# A nanobody against a helical DUF465 protein

A helical surface that mixes charged, polar and greasy side chains poses a chemical problem: a binder must cover the nonpolar parts while replacing the hydrogen bonds that polar groups would otherwise make with water. Here that surface belongs to a DUF465 domain-containing protein from an Acidobacteriota bacterium, and the binder is a nanobody.

Target sequence: MVPFRPGTPHQHCQADTARQGGGMATETQQLKNHLLQTDHGFRQLVEQHQELDTRLQVLAHQNYLSEMEQTEEVTLKKQKLQLKDQIQGILRRHRDPQTA

Starting nanobody: QVQLVESGGSLVQPGGSLRLSCAASGRISSSNTRGWFRQAPGKEREFVAAIRGSDGATNYADSAKGRFTLSRDNTKNTVYLQMNSLKPDDTAVYYCAAATDSDLSPSEDDYYYWGQGTQVTVSS

The two are predicted to dock like this:
Amino acid sequence: MVPFRPGTPHQHCQADTARQGGGMATETQQLKNHLLQTDHGFRQLVEQHQELDTRLQVLAHQNYLSEMEQTEEVTLKKQKLQLKDQIQGILRRHRDPQTA
Amino acid sequence: QVQLVESGGSLVQPGGSLRLSCAASGRISSSNTRGWFRQAPGKEREFVAAIRGSDGATNYADSAKGRFTLSRDNTKNTVYLQMNSLKPDDTAVYYCAAATDSDLSPSEDDYYYWGQGTQVTVSS
């Protein structure tokens, strides 16, 4: 006996996903809005990412950077990437909680 | 807490103009990128335009170039989309979104704050 098993229960990375705009985008948008309202940790990560970018923009518009500012710029870029990875990880876990 | 509020959507005739507004609450930085997306019935959501709050740089989708103009008022944390020469193909729900960075990205994935949308209908 072979039980019927569809593939993964969530969206595949296949071409037929080209029609997904409204439904999938709306669900991701609703998740982002929900977490920003209800999850302090998620909100802090998003706000921290924004703060780091703001500082990076100040540095990017200077004519020259001191050695300390050059080190700060590299450090902030790395921290910003780490924050984005954490944010995306949270979103993935909420989209597919059974794989947590 | 209200994050982004769009306003200004209306019914207009072809060739008409509308000005959409997107006001942000205090958790959304006025220096970061604010973008407009739209979704027509039965179509995928598409990028319209984005403006960087810190310096006013813009990125326009081809469908918007020459007809739509973004501007900002950072003291009100508000972005405006002036839409001229409107066509029936511009009929859609228009969404304002805010990024956490200053890239003028056309990708929805880079925007974390979203409004509920405002309806624009272009019809005779």
């Amino acid at each position: 006996m072979v039980p019927f098993r569809p593939g993964t229960p969530h969206q595949h990375c296949q071409a037929d996903t080209a029609r997904q705009g409204g439904g999938m985008a709306t669900e991701t948008q609703q998740l982002k809005n929900h977490l920003l309202q209800t999850d302090h940790g998620f909100r802090q990560l998003v706000e921290q990412h924004q703060e780091l970018d703001t500082r990076l923009q100040v540095l990017a518009h200077q004519n020259y950077l001191s050695e300390m500012e050059q080190t700060e710029e590299v450090t902030l870029k790395k921290q910003k990437l780490q924050l984005k990875d954490q944010i995306q990880g949270i979103l993935r876990r909420h989209r597919d909680p059974q794989t947590a | 807490q209200v994050q982004l509020v769009e306003s200004g959507g209306s019914l207009v005739q072809p060739g008409g103009s509308l000005r959409l507004s997107c006001a942000a609450s205090g958790r959304i930085s006025s220096s970061n990128t604010r973008g407009w997306f739209r979704q027509a019935p039965g179509k995928e959501r598409e990028f319209v335009a984005a403006i960087r709050g810190s310096d006013g740089a813009t990125n326009y989708a081809d469908s918007a170039k020459g007809r739509f103009t973004l501007s900002r008022d950072n003291t009100k944390n508000t972005v405006y989309l002036q839409m001229n020469s409107l066509k029936p193909d511009d009929t859609a729900v228009y969404y304002c979104a805010a990024a956490t960075d200053s890239d003028l990205s056309p990708s929805e994935d880079d925007y974390y704050y979203w409004g509920q949308g405002t309806q624009v209908t272009v019809s005779s």

All structures and effects on binding described here come from computation, not experiment. Numbering runs sequentially along each chain rather than following an antibody scheme. Changes are always to the nanobody, and each design is made from and compared with the running best, initially the starting sequence.

## CDR3 and its neighbours

Problem: What does Y113->Q do in CDR3?

Solution: It is predicted to destabilize the complex. The tyrosine rests on target L36 and V46, while the glutamine design has no reliable pose. A flexible amide is probably a poor cover for these greasy residues.

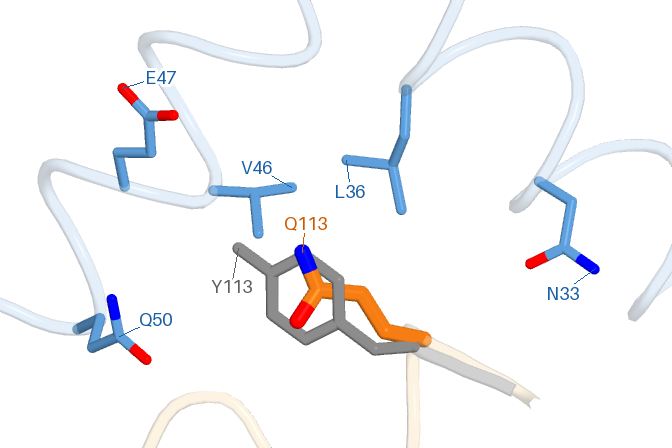
Y113->Q overlaid on the earlier pose near target L36 and V46, with the old side chain gray, the new one orange and target residues blue. In every panel, a dashed line is a polar contact in that particular model; the discussion ignores those that don't recur across predictions.

Problem: How does Y111->L fare, also in CDR3?

Solution: This change is predicted to destabilize the complex, leaving its arrangement uncertain. Y111 bonds to target K32 through its backbone, which leucine could also do, so the contacts do not explain the result.

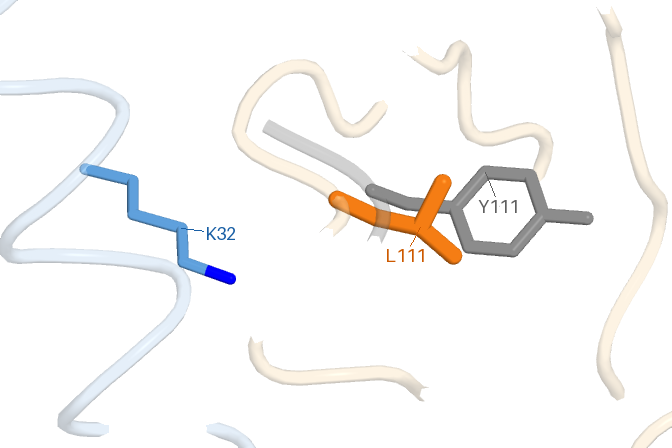
Y111->L overlaid on the earlier pose beside target K32.

Problem: What happens with S102->F and Y111->V, both in CDR3?

Solution: The pair is predicted to destabilize the complex greatly, and no dependable pose emerges. S102 hydrogen-bonds to target D53 and lies against target Q57. Phenylalanine brings bulk and no hydroxyl to this polar spot, though losing the Y111 ring may also contribute.

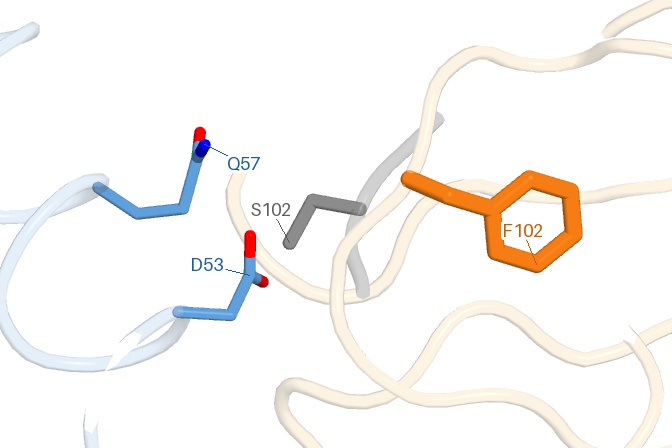
S102->F overlaid on the earlier pose near target D53 and Q57.

Problem: What about S31->N in CDR1 with S102->G?

Solution: Together they are predicted to destabilize the complex. S31 only grazes target T54, and glycine removes the hydroxyl beside target D53. With the new placement unclear, neither change can be singled out.

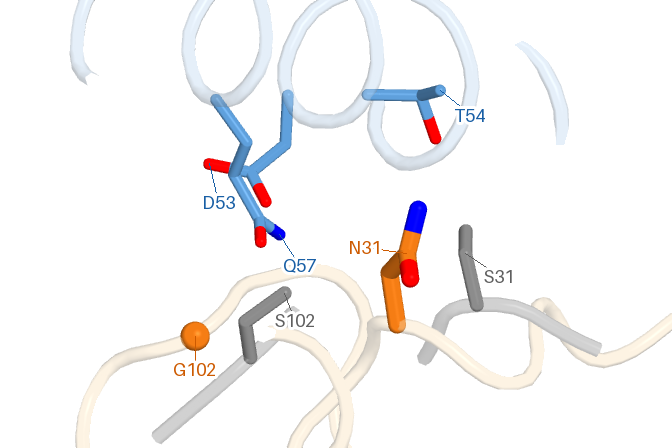
S31->N and S102->G with target D53, T54 and Q57.

## Charged and polar positions in the loops

Problem: What follows from R27->K in CDR1 and D110->W in CDR3?

Solution: The design is predicted to destabilize the complex severely and cannot be placed reliably. Lysine preserves the positive charge at position 27, whereas tryptophan cannot replace the salt bridge from D110 to target K84, a plausible cost.

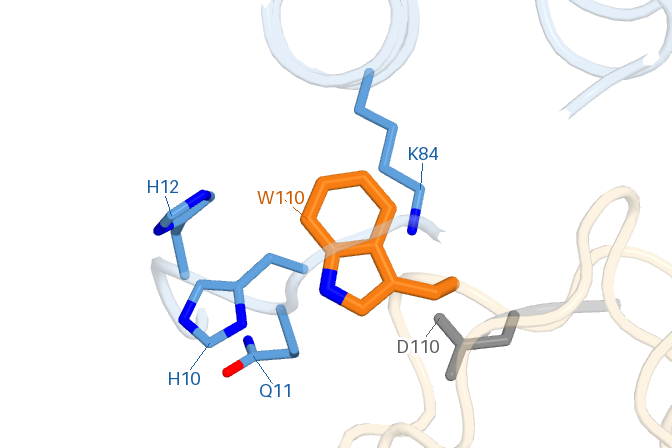
D110->W with target H10, Q11, H12 and K84.

Problem: How do D109->Y and Y112->R affect CDR3?

Solution: They are predicted to destabilize the complex strongly. D109 makes little contact, but Y112 lies against target K32 and I87 and hydrogen-bonds to target Q88. Arginine might be repelled by that lysine, although no trustworthy pose is available to check.

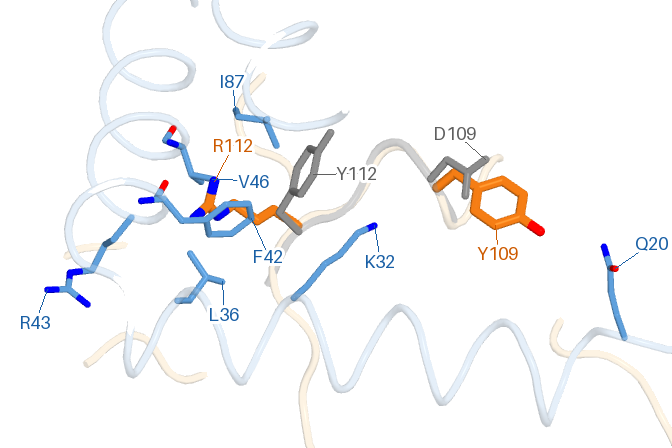
D109->Y and Y112->R overlaid on the earlier pose near target K32, L36, V46 and I87.

Problem: What if R27->K comes with D101->N in CDR3?

Solution: Predicted stability is essentially unchanged, so neither change is kept. R27 sits near the like charge of target R43; lysine forms a salt bridge with target E47 and retains the backbone bond to target Q50. N101 rests on target D53 as the aspartate does. Despite new bonds elsewhere, to target A25 and K32, there is no net gain.

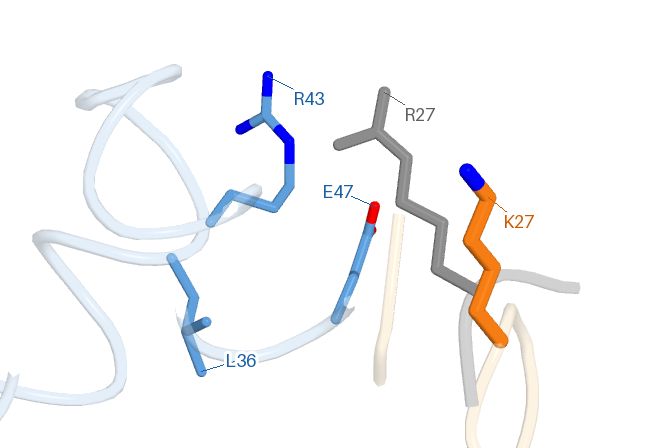
R27->K with target L36, R43 and E47.

Problem: What comes of D55->T in CDR2 with Y111->E?

Solution: This combination is predicted to destabilize the complex sharply, with no settled pose. D55 merely brushes target H61. Glutamate might seem suited to nearby target K32, but any such attraction fails to rescue the design.

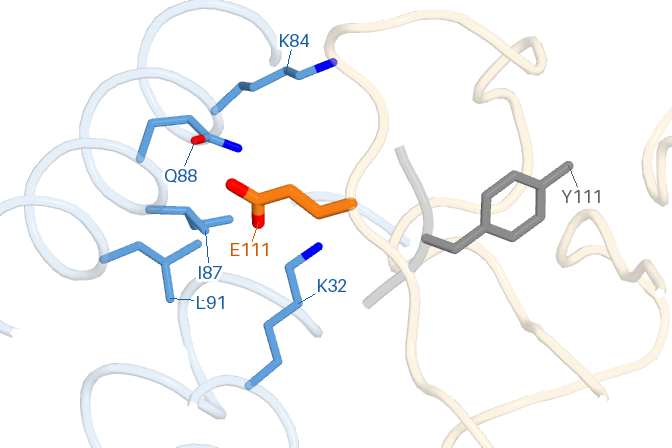
Y111->E overlaid on the earlier pose near target K32, K84, I87, Q88 and L91.

Problem: How does CDR3 respond to D109->G and Y112->L?

Solution: The changes are predicted to destabilize the complex, and the pose becomes doubtful. Leucine is greasy enough for target I87 but cannot make tyrosine's hydrogen bond to target Q88. Glycine may also loosen the loop.

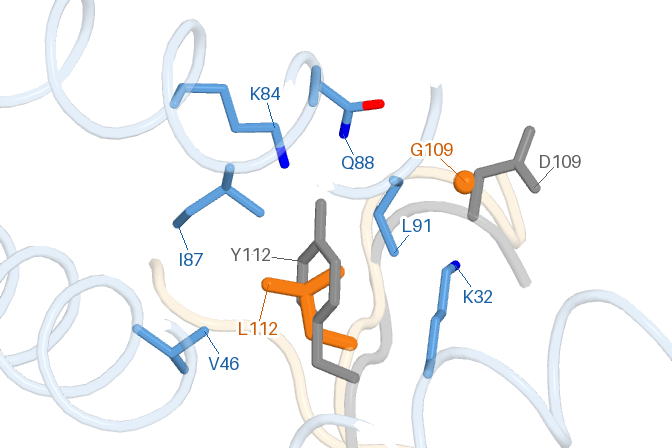
D109->G and Y112->L with target K32, I87 and Q88.

Problem: What is the effect of R27->F and D101->L?

Solution: This design is predicted to destabilize the complex and lacks a clear pose. The original residues meet target Q50 and D53, respectively. Both replacements put hydrocarbon into polar surroundings, which may explain the loss.

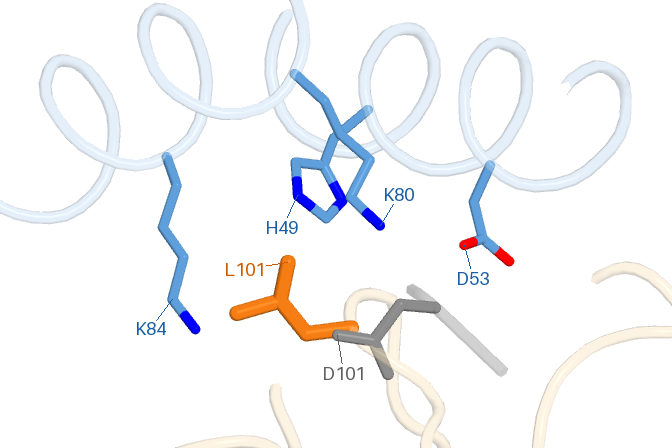
D101->L overlaid on the earlier pose near target H49, D53, K80 and K84.

## The loops along the central helix

Problem: What do S29->P in CDR1 and Y113->K do?

Solution: They are predicted to destabilize the complex greatly, leaving the docking unresolved. S29 makes a backbone hydrogen bond to target Q50, which proline could disturb because it has no backbone NH and restricts the chain. Lysine also brings charge to the greasy target L36 and V46.

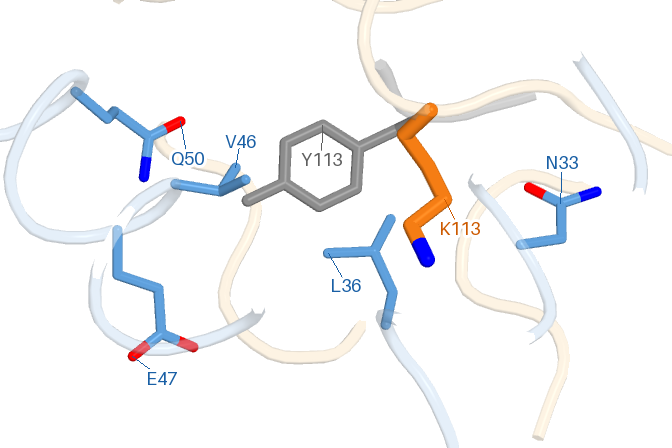
Y113->K overlaid on the earlier pose near target L36, V46 and E47.

Problem: How do T100->S and Y113->W fare in CDR3?

Solution: The pair is predicted to stabilize the complex greatly and becomes the running best. Serine keeps threonine's hydrogen bond to target H49 and its packing on target H49 and Q50, but gives up target V46. Tryptophan covers target L36 and V46, plausibly more fully than tyrosine. Elsewhere, R27 gains packing on target E47, and E108 and D109 gain backbone bonds to target K32 and Q88. The two changes' contributions cannot be separated.

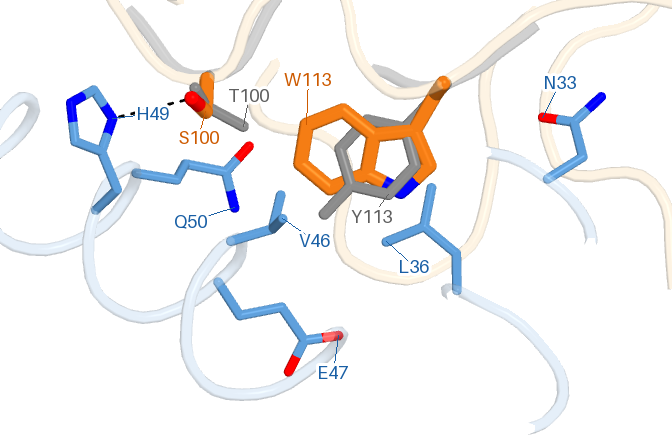
T100->S and Y113->W with target L36, V46, H49 and Q50.

Problem: What does S54->F do in CDR2?

Solution: On this running best, it is predicted to destabilize the complex severely. The serine hardly reaches target Q57, and the phenylalanine design gives no reliable pose, so the contacts offer no explanation.

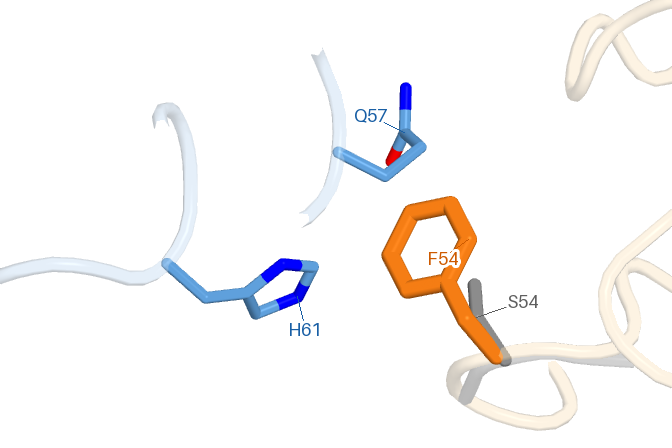
S54->F overlaid on the earlier pose near target Q57 and H61.

Problem: What about N32->M in CDR1 with Y111->L?

Solution: These changes are predicted to destabilize the complex strongly. Methionine presses on target Q50, which asparagine only skims, and L111 keeps the backbone bond to target K32. However, R27 and S29 lose their backbone bonds to target Q50, and R27 loses its packing on target E47. The longer methionine may displace CDR1, though the leucine is also unfavorable alone in the starting design.

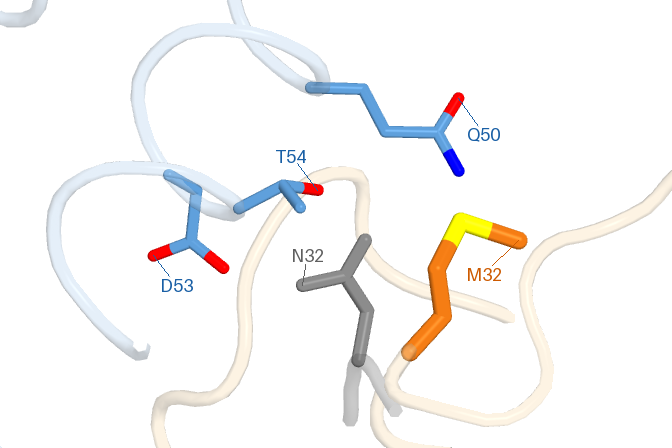
N32->M with target Q50, D53 and T54.

Problem: What results from S102->N and Y111->R?

Solution: The design is predicted to destabilize the complex sharply, and its placement is uncertain. Asparagine may fit poorly where serine bonds to target D53, and arginine brings positive charge near target K32. Either could contribute.

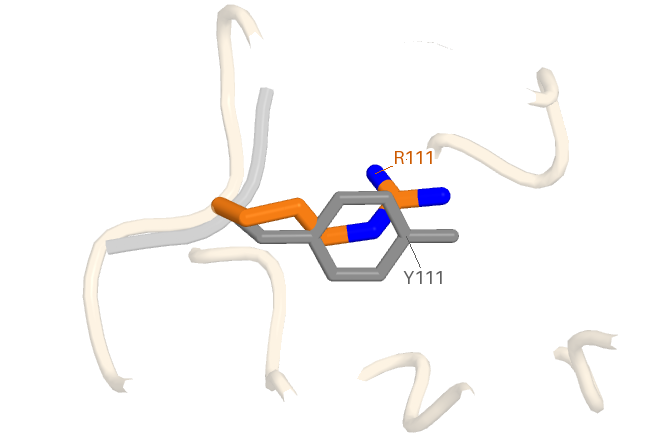
Y111->R overlaid on the earlier pose, with no target residue close enough to draw.

Problem: What does S102->G do alone?

Solution: It leaves predicted stability about level and is not kept. Glycine preserves the backbone bond to target D53 but loses the side-chain bond and the contact with target Q57. D101 gains packing on target K80, while S100 loses packing on target H49. The hydroxyl therefore seems dispensable here, and small size may matter more.

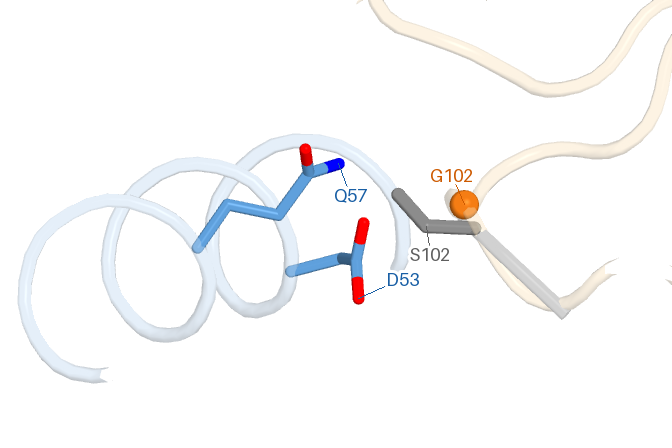
S102->G with target D53 and Q57.

## The edges of the interface

Problem: How do N32->V in CDR1 and E108->Y in CDR3 fare?

Solution: They are predicted to stabilize the complex and join the running best. Valine, like asparagine, touches the target only lightly. Tyrosine keeps the backbone bond to target K32 and adds packing on target T28, perhaps a useful extension of the interface. S31 gains a bond to target T54, D109 shifts its backbone bond from target Q88 to K32, and R27 loses packing on target E47. Neither change is tested alone.

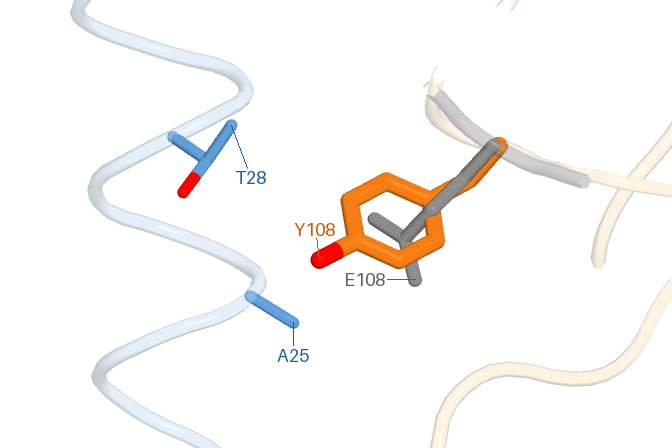
E108->Y with target A25 and T28.

Problem: What does S54->F do in this background?

Solution: Now it is predicted to stabilize the complex, and it is carried forward. Where serine grazes target Q57 and H61, the ring lies across target Q57, V58 and H61. Framework R45 also gains a bond to target T26, while D101 loses packing on target H49. Only V32 and Y108 distinguish this background from that of the earlier attempt, so they may position the nanobody to accommodate the ring.

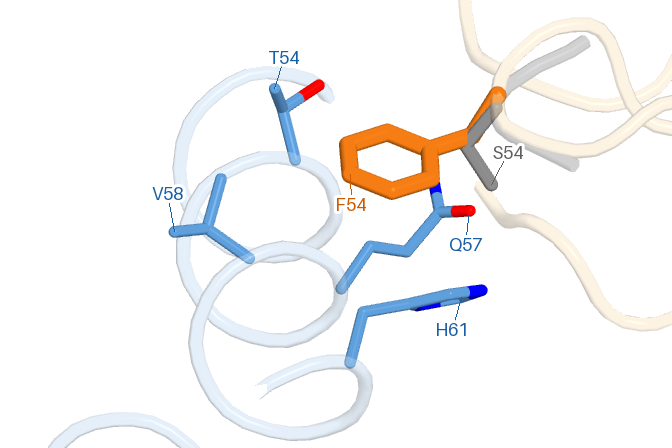
S54->F with target T54, Q57, V58 and H61.

Problem: What happens with the reversions F54->S and S100->T?

Solution: They are predicted to destabilize the complex and are not kept. S54 hydrogen-bonds to target Q57, but the ring's packing disappears, as does the bond from D55 to target H61. T100 regains target V46 and keeps the side-chain bond to target H49, but loses the backbone one. The missing ring probably accounts for some of the loss.

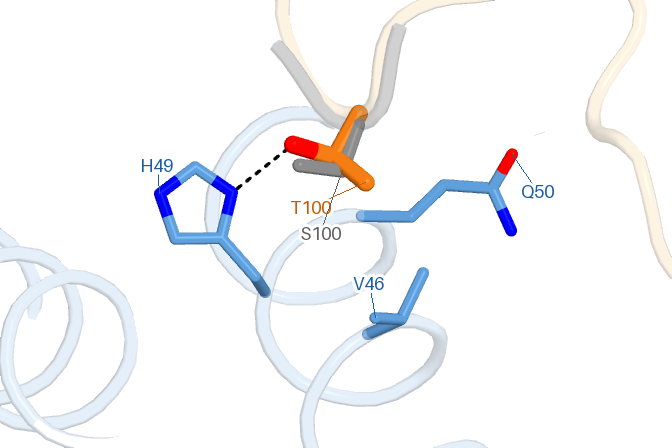
S100->T with target V46, H49 and Q50.

## The whole interface

The best design carries N32->V, S54->F, T100->S, E108->Y and Y113->W. Compared with the start, these are predicted to stabilize the complex greatly, with a confidently modelled interface.

Final nanobody: QVQLVESGGSLVQPGGSLRLSCAASGRISSSVTRGWFRQAPGKEREFVAAIRGFDGATNYADSAKGRFTLSRDNTKNTVYLQMNSLKPDDTAVYYCAAASDSDLSPSYDDYYWWGQGTQVTVSS

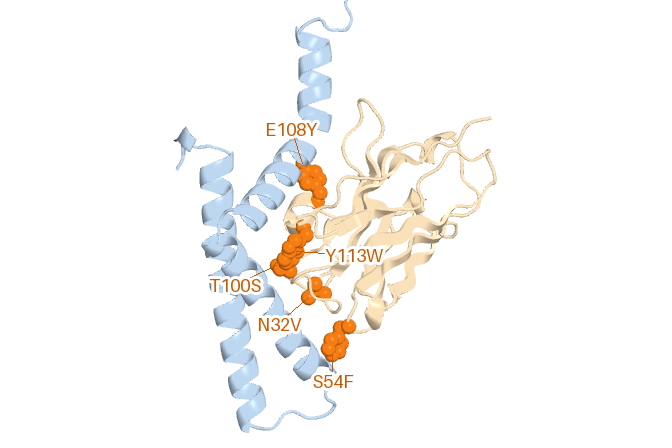
The final complex, with the target pale blue, the nanobody pale orange and side chains that differ from the start as orange spheres.

The predictions favor aromatic cover for the target's nonpolar patches: W113 on target L36 and V46, and Y112 on target K32, V46 and I87, with a hydrogen bond to target Q88. At the edges, Y108 ends up against target A25, and F54 covers target Q57, V58 and H61, though F54 helps only with V32 and Y108 present. Tyrosine is also preferred at nanobody position 111, for reasons its contacts leave unclear.

Along the polar stretch, the models favor small residues: S100 at target H49 and serine or glycine at position 102 beside target D53. R27 and S29 hold target Q50 through their backbones. In the final model, charges are matched, with R27 meeting target E47 and E51, and D109 meeting target K32 and R95. Framework R45, W114 and G115 add contacts around target Q29.

The predictions argue against swapping the rings at nanobody positions 111 to 113 for aliphatic, amide or charged side chains. Bulk at 102, proline at 29, methionine at 32 and tryptophan at 110 also merit caution, though each is tested only alongside another change.